# Swapping residues in a minibinder against a bacterial thioesterase-like protein

Our target is a bacterial thioesterase-like protein.

Target sequence: MSAGIVAPFDAYGARVRPEWIDHNGHMNMGYYLVVFDLASDEFWRWIGLDDAHRRGRRVTTFCLEAHVTYHREVREGDPLRFRTRLLAHDVKRVHFFHEMLHAAQGYLAATNEVLSLHVSLETRRGAPMAPEILERLARIQAAHAGLPRPPQVGRTMGLGAAPTTR

Starting binder: GFEEMLESLEKLAKKLRALSPNLSAEVDVEPNEDADDDDDPPYSASLRWRFHDEDFDAFDINKKIFALLLS

Co-folded model of the target and the binder:
């Protein structure tokens, strides 16, 4: 039974640090990706792919594709909270989606759609996840299946392009 | 502003593409369908990157991506 599986996963939060801020006082665009990667680490840990598992099985995860959408700026010291949902998985890949929210004001600052690959450190290639991880992912997938599909997921390069200069 | 953000994202995308011939990066403008009041901008910017060769040393490319992001 998937009782007790939170949907979406929402245990990670952070504050915007001074080192994330560029010379213009805005959060550096690259640091959005770094902070989202921290949220991914917490999601992997929650799945069961924590440091002990990674070391013991000699595995890691790599981001193959990321699609970050920037909605509203955040400022130094702002409290952030994250929601993460599982979109799909197979034996060696996991597709998931993060929302970065201003924790006090409630607005959506950014999103990140991620496709990640489970990798053997021995071969440096994609490898199936351990059975206990796959069983956990199946339960999470069932728990997250009823969540509305985010509008940012699966957007192609041309869909939002303004008919600009023409 | 939004225009400044797009310029920053284009510079980042250019740097990402330079890391590997197997790494693509694109900046786009998308409708902000989550806009729920007059103060929300009508468009949002996005950055997509993708590594096209999962059989070769994706570990080293990921390390290079994050080293770039931290610089």
């Amino acid at each position: 039974m998937s009782a007790g599986i939170v949907a979406p996963f929402d245990a990670y939060g952070a504050r915007v640090r001074p080192e994330w801020i560029d010379h213009n006082g805005h959060m550096n665009m690259g640091y959005y990706l770094v902070v989202f990667d921290l949220a991914s680490d917490e999601f992997w840990r929650w799945i069961g792919l924590d440091d002990a598992h990674r070391r013991g099985r000699r595995v890691t995860t790599f981001c193959l594709e990321a699609h970050v959408t920037y909605h509203r700026e955040v400022r130094e010291g702002d409290p952030l909270r994250f929601r993460t949902r599982l979109l799909a998985h197979d034996v060696k890949r996991v597709h998931f989606f993060h929302e970065m929210l201003h924790a006090a004001q409630g607005y959506l600052a950014a999103t990140n759609e991620v496709l990640s690959l489970h990798v053997s450190l021995e071969t440096r290639r994609g490898a199936p996840m351990a059975p206990e991880i796959l069983e956990r992912l199946a339960r999470i997938q069932a728990a997250h299946a009823g969540l509305p599909r985010p509008p940012q997921v699966g957007r192609t390069m041309g869909l939002g392009a303004a008919p600009t200069t023409r | 502003g939004f225009e400044e953000m797009l310029e920053s994202l284009e510079k980042l995308a250019k740097k990402l593409r330079a890391l590997s011939p197997n790494l693509s990066a694109e900046v786009d403008v998308e409708p902000n369908e989550d806009a729920d009041d007059d103060d929300d901008p009508p468009y949002s910017a996005s950055l997509r990157w993708r590594f096209h060769d999962e059989d070769f040393d994706a570990f080293d490319i990921n390390k290079k991506i994050f080293a770039l992001l931290l610089s």

The structures and binding effects we discuss are plausible, but all of them are computed, and none is measured.

## D40V

Against the target, our first candidate, D40V, is predicted to perform on a par with the starting design. D40 sits in a binder loop and forms a salt bridge with the target's R72. Valine has no charge to offer and only grazes that arginine. A second bridge, from binder D60 to target R124, also disappears. Such pairs may be worth little when water competes for both partners. We stay with the starting design.

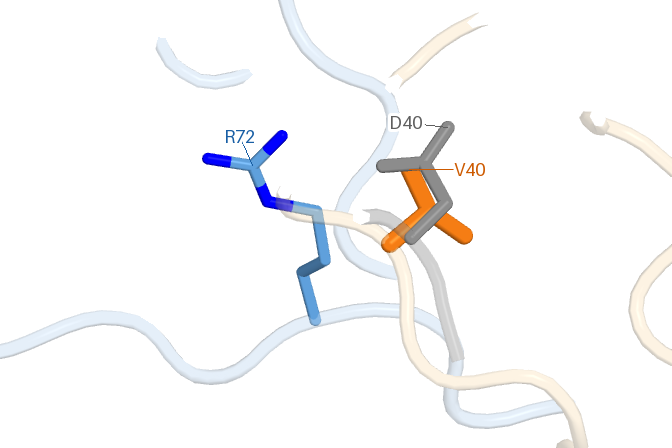
D40V beside target R72, with the old side chain gray, the new one orange and target residues blue. Here and below, any dashes link polar atoms that lie close in one sampled model; the description keeps to bonds found in a majority of the models.

## S44A

Probably, S44A leaves the binder holding the target more tightly. Position 44 lies on the binder's second strand, which pairs with a target strand. Serine only brushes target T69, Y70 and H71, whereas alanine settles against H71. Farther along, binder F51 picks up target F62, while binder F59 trades that ring for target T60.

A nonpolar group may suit this spot because it can rest on the histidine without burying a hydroxyl. This candidate becomes the best design so far.

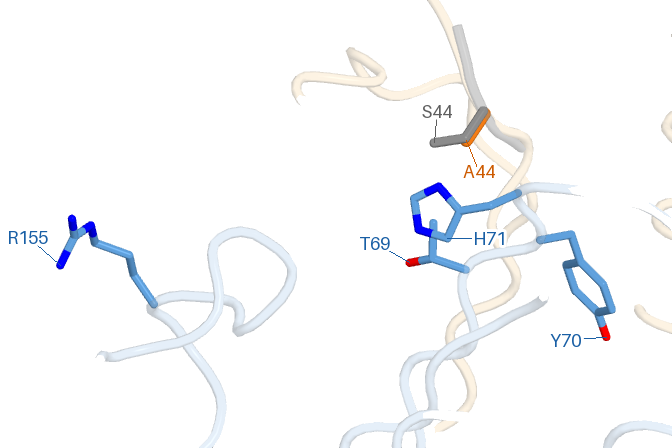
S44A with target T69, Y70, H71 and R155.

## A45T and W49D

The prediction for A45T with W49D places the pair far below the best design so far. Both positions are on the pairing strand. Binder A45 makes a backbone hydrogen bond with target Y70. Binder W49 makes one with target A66, and lays its ring against target C63, L64 and A66.

The candidate yields no trustworthy bound arrangement, so we have no new contacts to read. Putting a charge where a large ring meets nonpolar residues is a likely cost, but the threonine could also contribute. We keep neither swap.

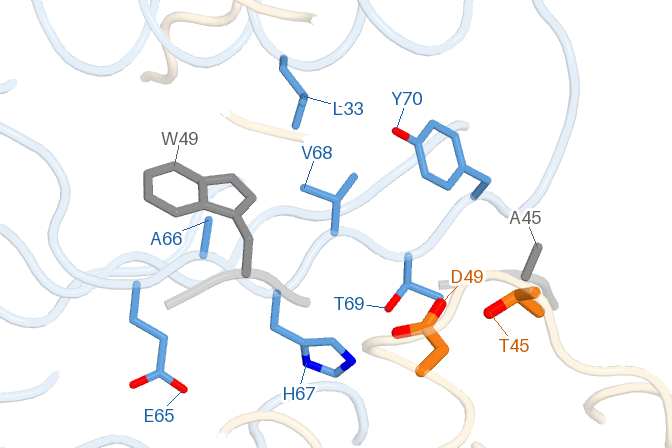
W49D and A45T, laid onto the earlier design's pose, with target L33 and E65 through Y70.

## M5F and A45K

With M5F and A45K, the predicted interaction is undermined. In the binder's first helix, phenylalanine at position 5 touches target M29 and Y70, just as methionine does. On the strand, lysine at 45 preserves the backbone bond to target Y70.

The visible changes lie elsewhere: binder E30 loses a hydrogen bond to target H67, and target F62 exchanges binder F51 for F59. Both new side chains are larger, so crowding is possible, but the contacts don't single out either swap. We leave both behind.

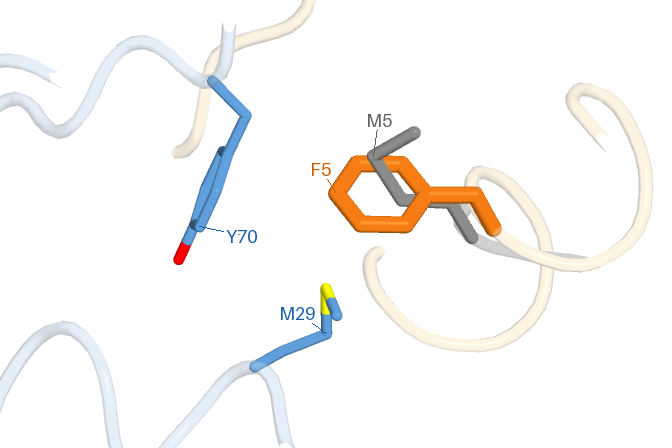
M5F with target M29 and Y70.

## L9M

The L9M form is expected to perform about as well as the best design so far. Leucine here, in the binder's first helix, reaches both M29 and Y70 of the target; methionine reaches only M29. Binder R48 also loses its salt bridge to target E65, and binder N62 its hydrogen bond to the backbone of target C63. Perhaps one greasy side chain covers M29 about as well as another. L9 stays.

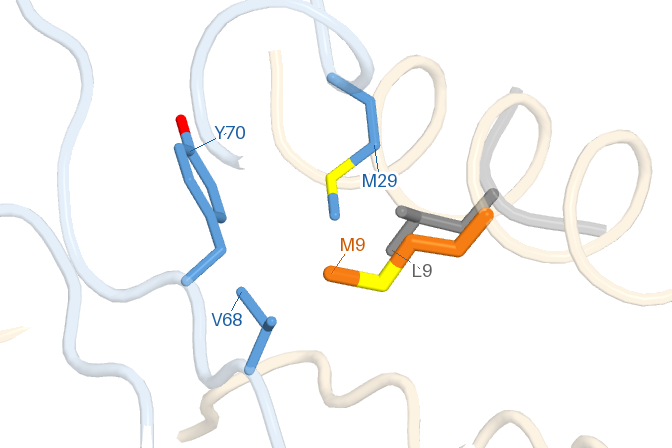
L9M with target M29, V68 and Y70.

## R48S

R48S probably leaves the binder attached just as tightly. On the pairing strand, the arginine bridges to target E65 and lies along target H67. Serine is much shorter and makes only glancing contact with target A66, H67 and T156. Binder F51 also slips off target F62.

Notice how much we can remove here with little predicted effect. The strand's backbone bonds may matter more than this charge pair. We retain R48.

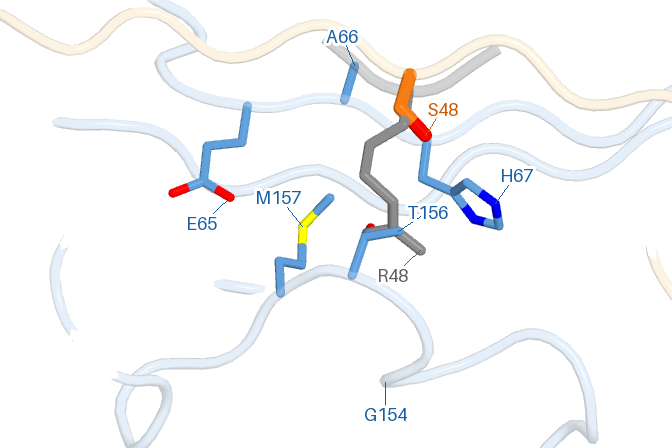
R48S with target E65, A66, H67, G154, T156 and M157.

## D34E

The calculation puts D34E level with the best design so far. This binder loop residue is at the fringe of the interface, where aspartate skims target L108 and Q152. Glutamate carries the same charge one carbon farther out and skims only Q152. With so little contact either way, there seems little to gain or lose, and we keep D34.

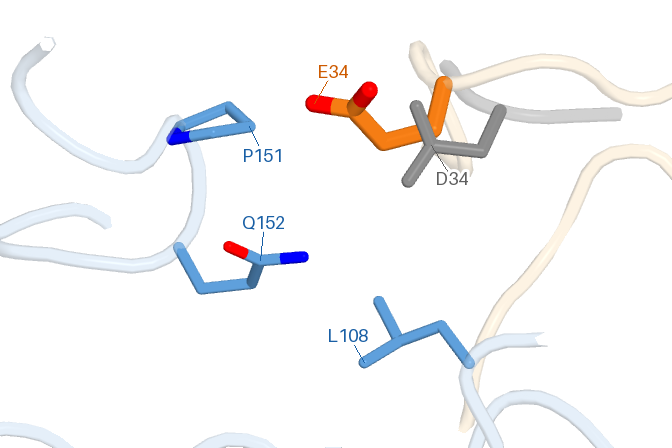
D34E with target L108, P151 and Q152.

## D57N

With D57N, the modelled interaction is essentially undisturbed. D57, in the loop leading into the binder's second helix, forms a salt bridge with target R124. Asparagine has a similar shape but no charge, and finds no lasting partner on the target. The bond from binder N62 to the backbone of target C63 goes too. Again a salt bridge looks dispensable, though removing it brings no advantage. D57 stays.

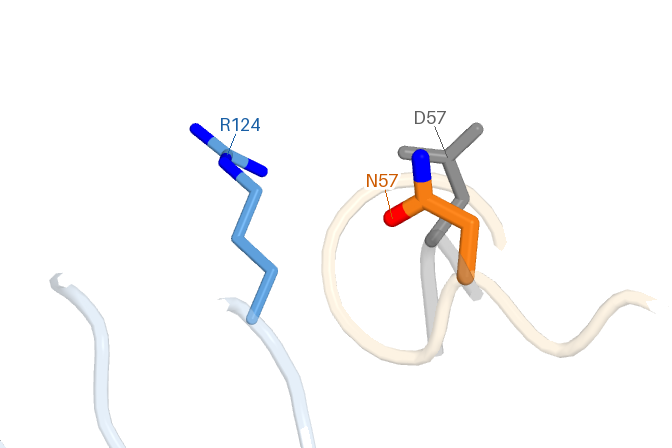
D57N with target R124.

## W49F and N62Q

Against the target, the candidate with W49F and N62Q is predicted to match the best design so far. At binder position 49, the smaller ring keeps target C63 and A66, gives up L64 and reaches L33, with the backbone bond to A66 intact. In the binder's second helix, glutamine at 62 still leans on target F62 but lacks asparagine's bond to the C63 backbone. Binder L70 loses target V34.

So tryptophan appears replaceable, although the two swaps could be offsetting each other. We don't adopt this pair.

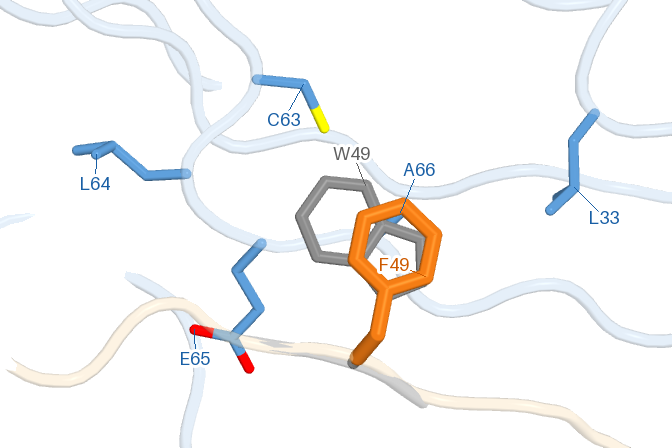
W49F with target L33, C63, L64, E65 and A66.

## L70Y

In all likelihood, L70Y leaves predicted binding about as tight as before. At the end of the binder's second helix, leucine rests on target Y31 and V34. Tyrosine keeps Y31 and gains a backbone-mediated hydrogen bond with it, but lets go of V34. Meanwhile binder F59 replaces F51 against target F62. It looks like an even trade of nonpolar contact for a polar one, so L70 remains.

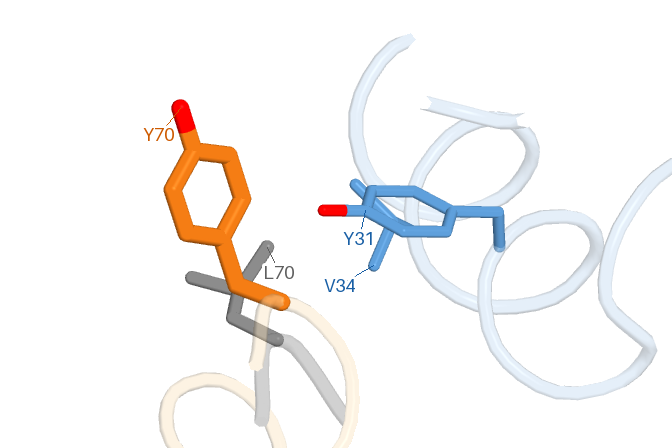
L70Y with target Y31 and V34.

## D57S and N62Q

Together, D57S and N62Q come out level with the best design so far in the prediction. Serine at binder position 57 gives up the bridge to target R124 and makes no stable contact, echoing the asparagine. Glutamine at binder position 62 touches target F62 and C63, and this time preserves the bond to the C63 backbone. Either amide seems able to serve there. Neither swap goes forward.

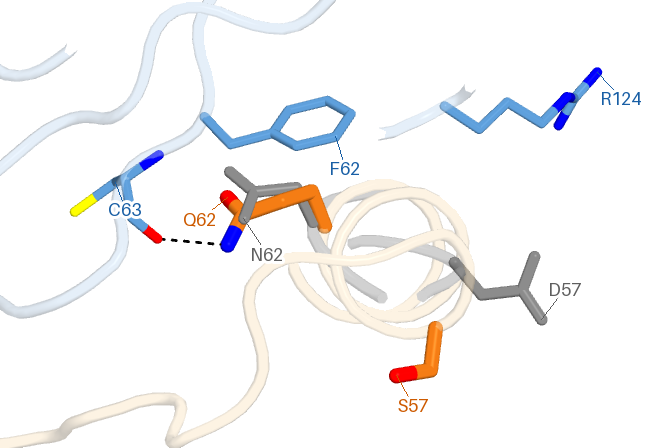
N62Q and D57S with target F62, C63 and R124.

## W49F and A58L

With W49F and A58L, the predicted interaction is reinforced. Binder F49 again meets target L33, C63 and A66. In the binder's second helix, position 58 touches target F62 before and after, but leucine has more nonpolar surface to offer that ring.

Around them, binder D28 reaches target M157, and binder R48 bonds to the backbone of target R155. Binder F51 shifts from target F62 to C63, while binder N62 loses its bond to C63.

Since W49F with N62Q makes no clear difference, it is tempting to credit the leucine, but we never see A58L alone. We carry both swaps into the new best design so far.

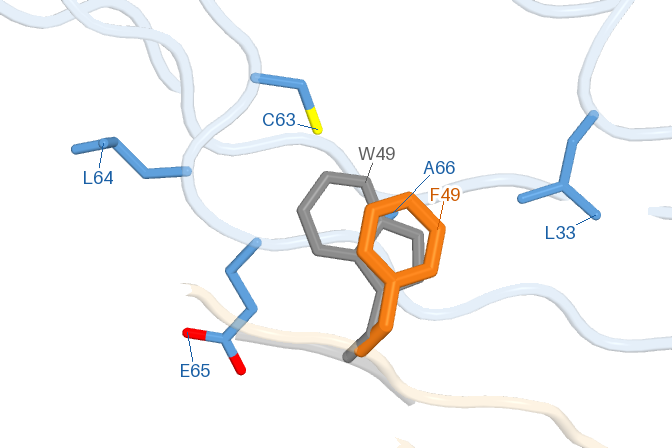
W49F with target L33, C63, L64, E65 and A66.

## F51W and L58I

The form with F51W and L58I is expected to perform worse than the best design so far. On the binder's pairing strand, tryptophan at 51 keeps the backbone bond and contact with target L64, but touches target F62 in place of C63. Isoleucine at binder position 58 keeps target F62 and adds V119.

Elsewhere, binder A44 comes off target H71, binder F59 off target F62, and binder L70 off target V34. The larger ring might displace its neighbors, or isoleucine's branching might sit poorly in the helix. We can't separate the two, and we drop both.

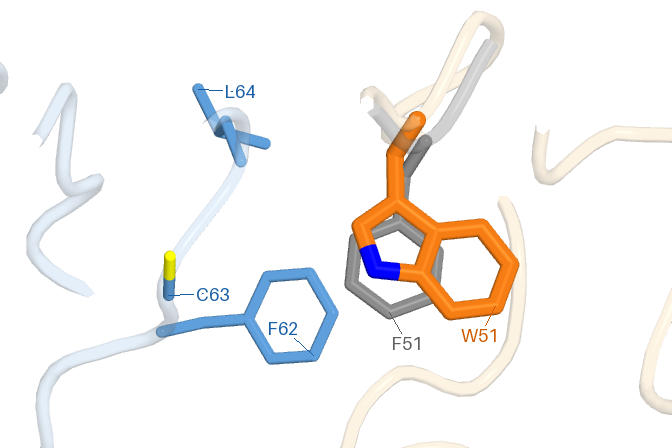
F51W with target F62, C63 and L64.

## A44I and F49M

A44I with F49M probably leaves the binder gripping the target more tightly. Isoleucine at binder position 44 extends alanine's contact with target H71 to T69, and nearby binder S46 gains a hydrogen bond to target H67. Methionine at 49 preserves the backbone bond to target A66 but loses the ring's contacts with L33, C63 and A66. Binder D28 and E30 also release target M157, H67 and R155.

Isoleucine favors strands and continues the nonpolar trend at 44, which makes it an appealing explanation, though the swaps arrive together. Both enter the best design so far.

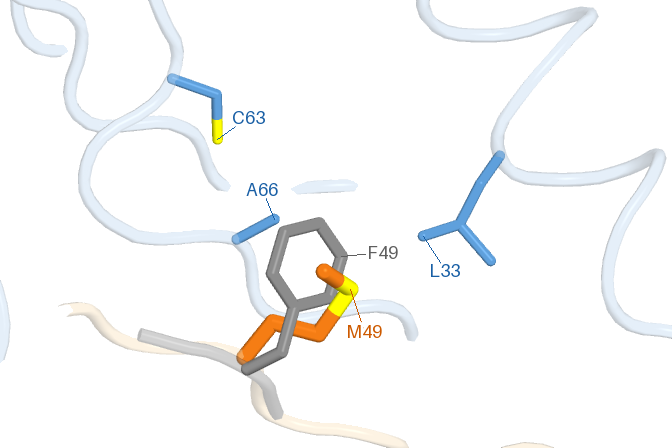
F49M with target L33, C63 and A66.

## F51D

The prediction places F51D below the best design so far. Aspartate maintains the binder's backbone bond with target L64, but loses phenylalanine's side-chain contact with it. Binder F59 lets go of target T60 and V119, and binder S46 loses its bond to target H67. New contacts, from binder M49 to target L33 and A66 and from binder D60 to target F62, apparently don't compensate.

This swap stands alone, so we can infer that this nonpolar patch prefers the ring to a small charged group. We keep F51.

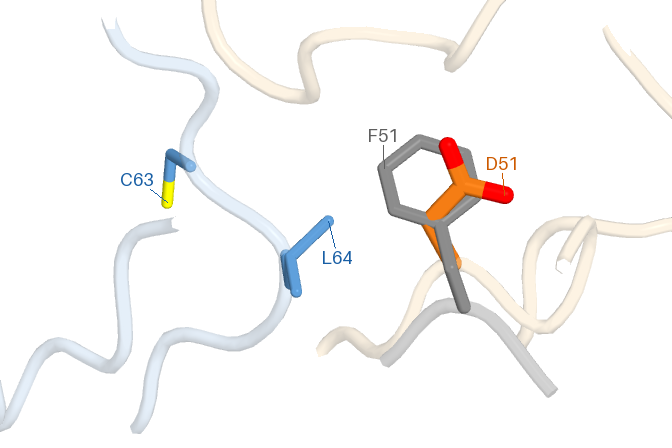
F51D with target C63 and L64.

## E33I

E33I leaves the computed interaction undisturbed. Neither glutamate nor isoleucine in this binder loop holds any persistent contact with the target, and the one gain, binder M5 against target Y70, is remote from the swap. A hydrophobic side chain presumably needs a surface to cover before it can help. E33 stays.

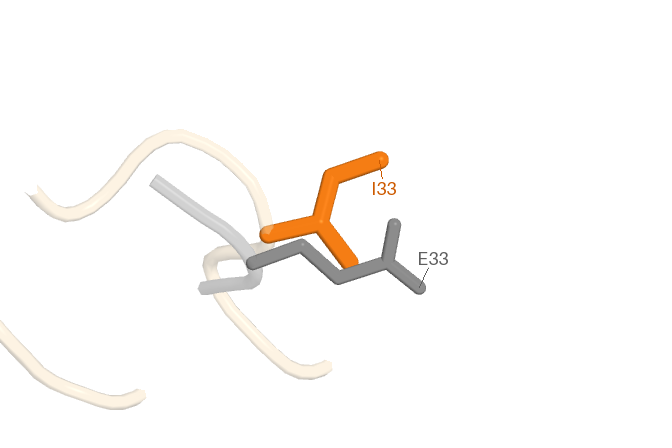
E33I, with no target residue close enough to draw.

## D34E and P41S

Against the target, D34E with P41S is predicted to perform on a par with the best design so far. Both are binder loop positions. At 34, aspartate has no steady partner and glutamate just grazes target P151. At 41, proline brushes target H71 and R72, while serine makes no lasting contact. Binder M49 gains target L33, and binder E54 gains target L117, without evident benefit. This loop seems peripheral, and we take neither swap.

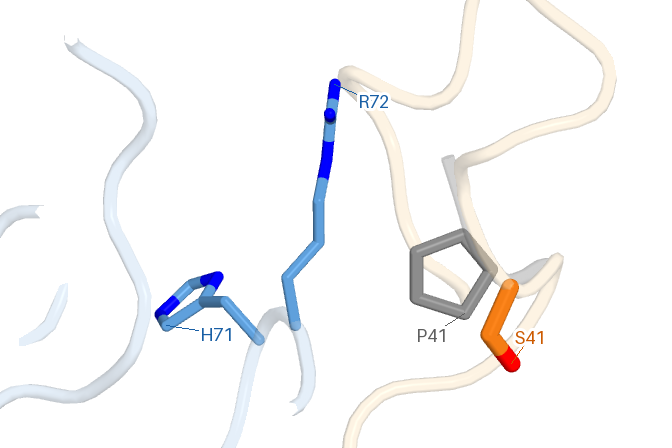
P41S with target H71 and R72.

## The resulting design

The best design overall comes from the A44I and F49M candidate. Relative to the start it carries S44I, W49M and A58L, and it is predicted to bind far better, with a confidently modelled interface.

Final binder: GFEEMLESLEKLAKKLRALSPNLSAEVDVEPNEDADDDDDPPYIASLRMRFHDEDFDLFDINKKIFALLLS

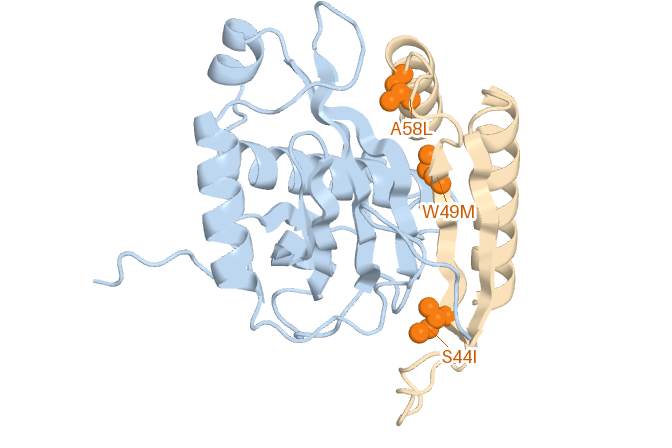
The whole final complex, with the target pale blue, the binder pale orange and the side chains that differ from the start as orange spheres.

## What this target wants

The predictions favor a binder strand paired with the target's strand, with backbone bonds from binder positions 45, 47, 49 and 51 to target Y70, V68, A66 and L64. Along it, they favor a nonpolar residue at 44 against target T69 and H71, and phenylalanine at 51. Position 49 accommodates tryptophan, phenylalanine or methionine.

Hydrophobic residues on the binder's helices complete the modelled interface. M5, L9 and L12 cover target M29. L58 and F59 meet target F62, with F59 also reaching target T60, V119 and L121. Binder L69 and L70 cover the target helix around V34.

The salt bridges from binder positions 40, 48 and 57 each look expendable, and swaps in the loop at 33, 34 and 41 bring no predicted gain. The predictions argue against aspartate at 51, and most strongly against aspartate at 49 combined with threonine at 45. They also disfavor M5F with A45K and F51W with L58I, though in each pair we can't say which swap is responsible.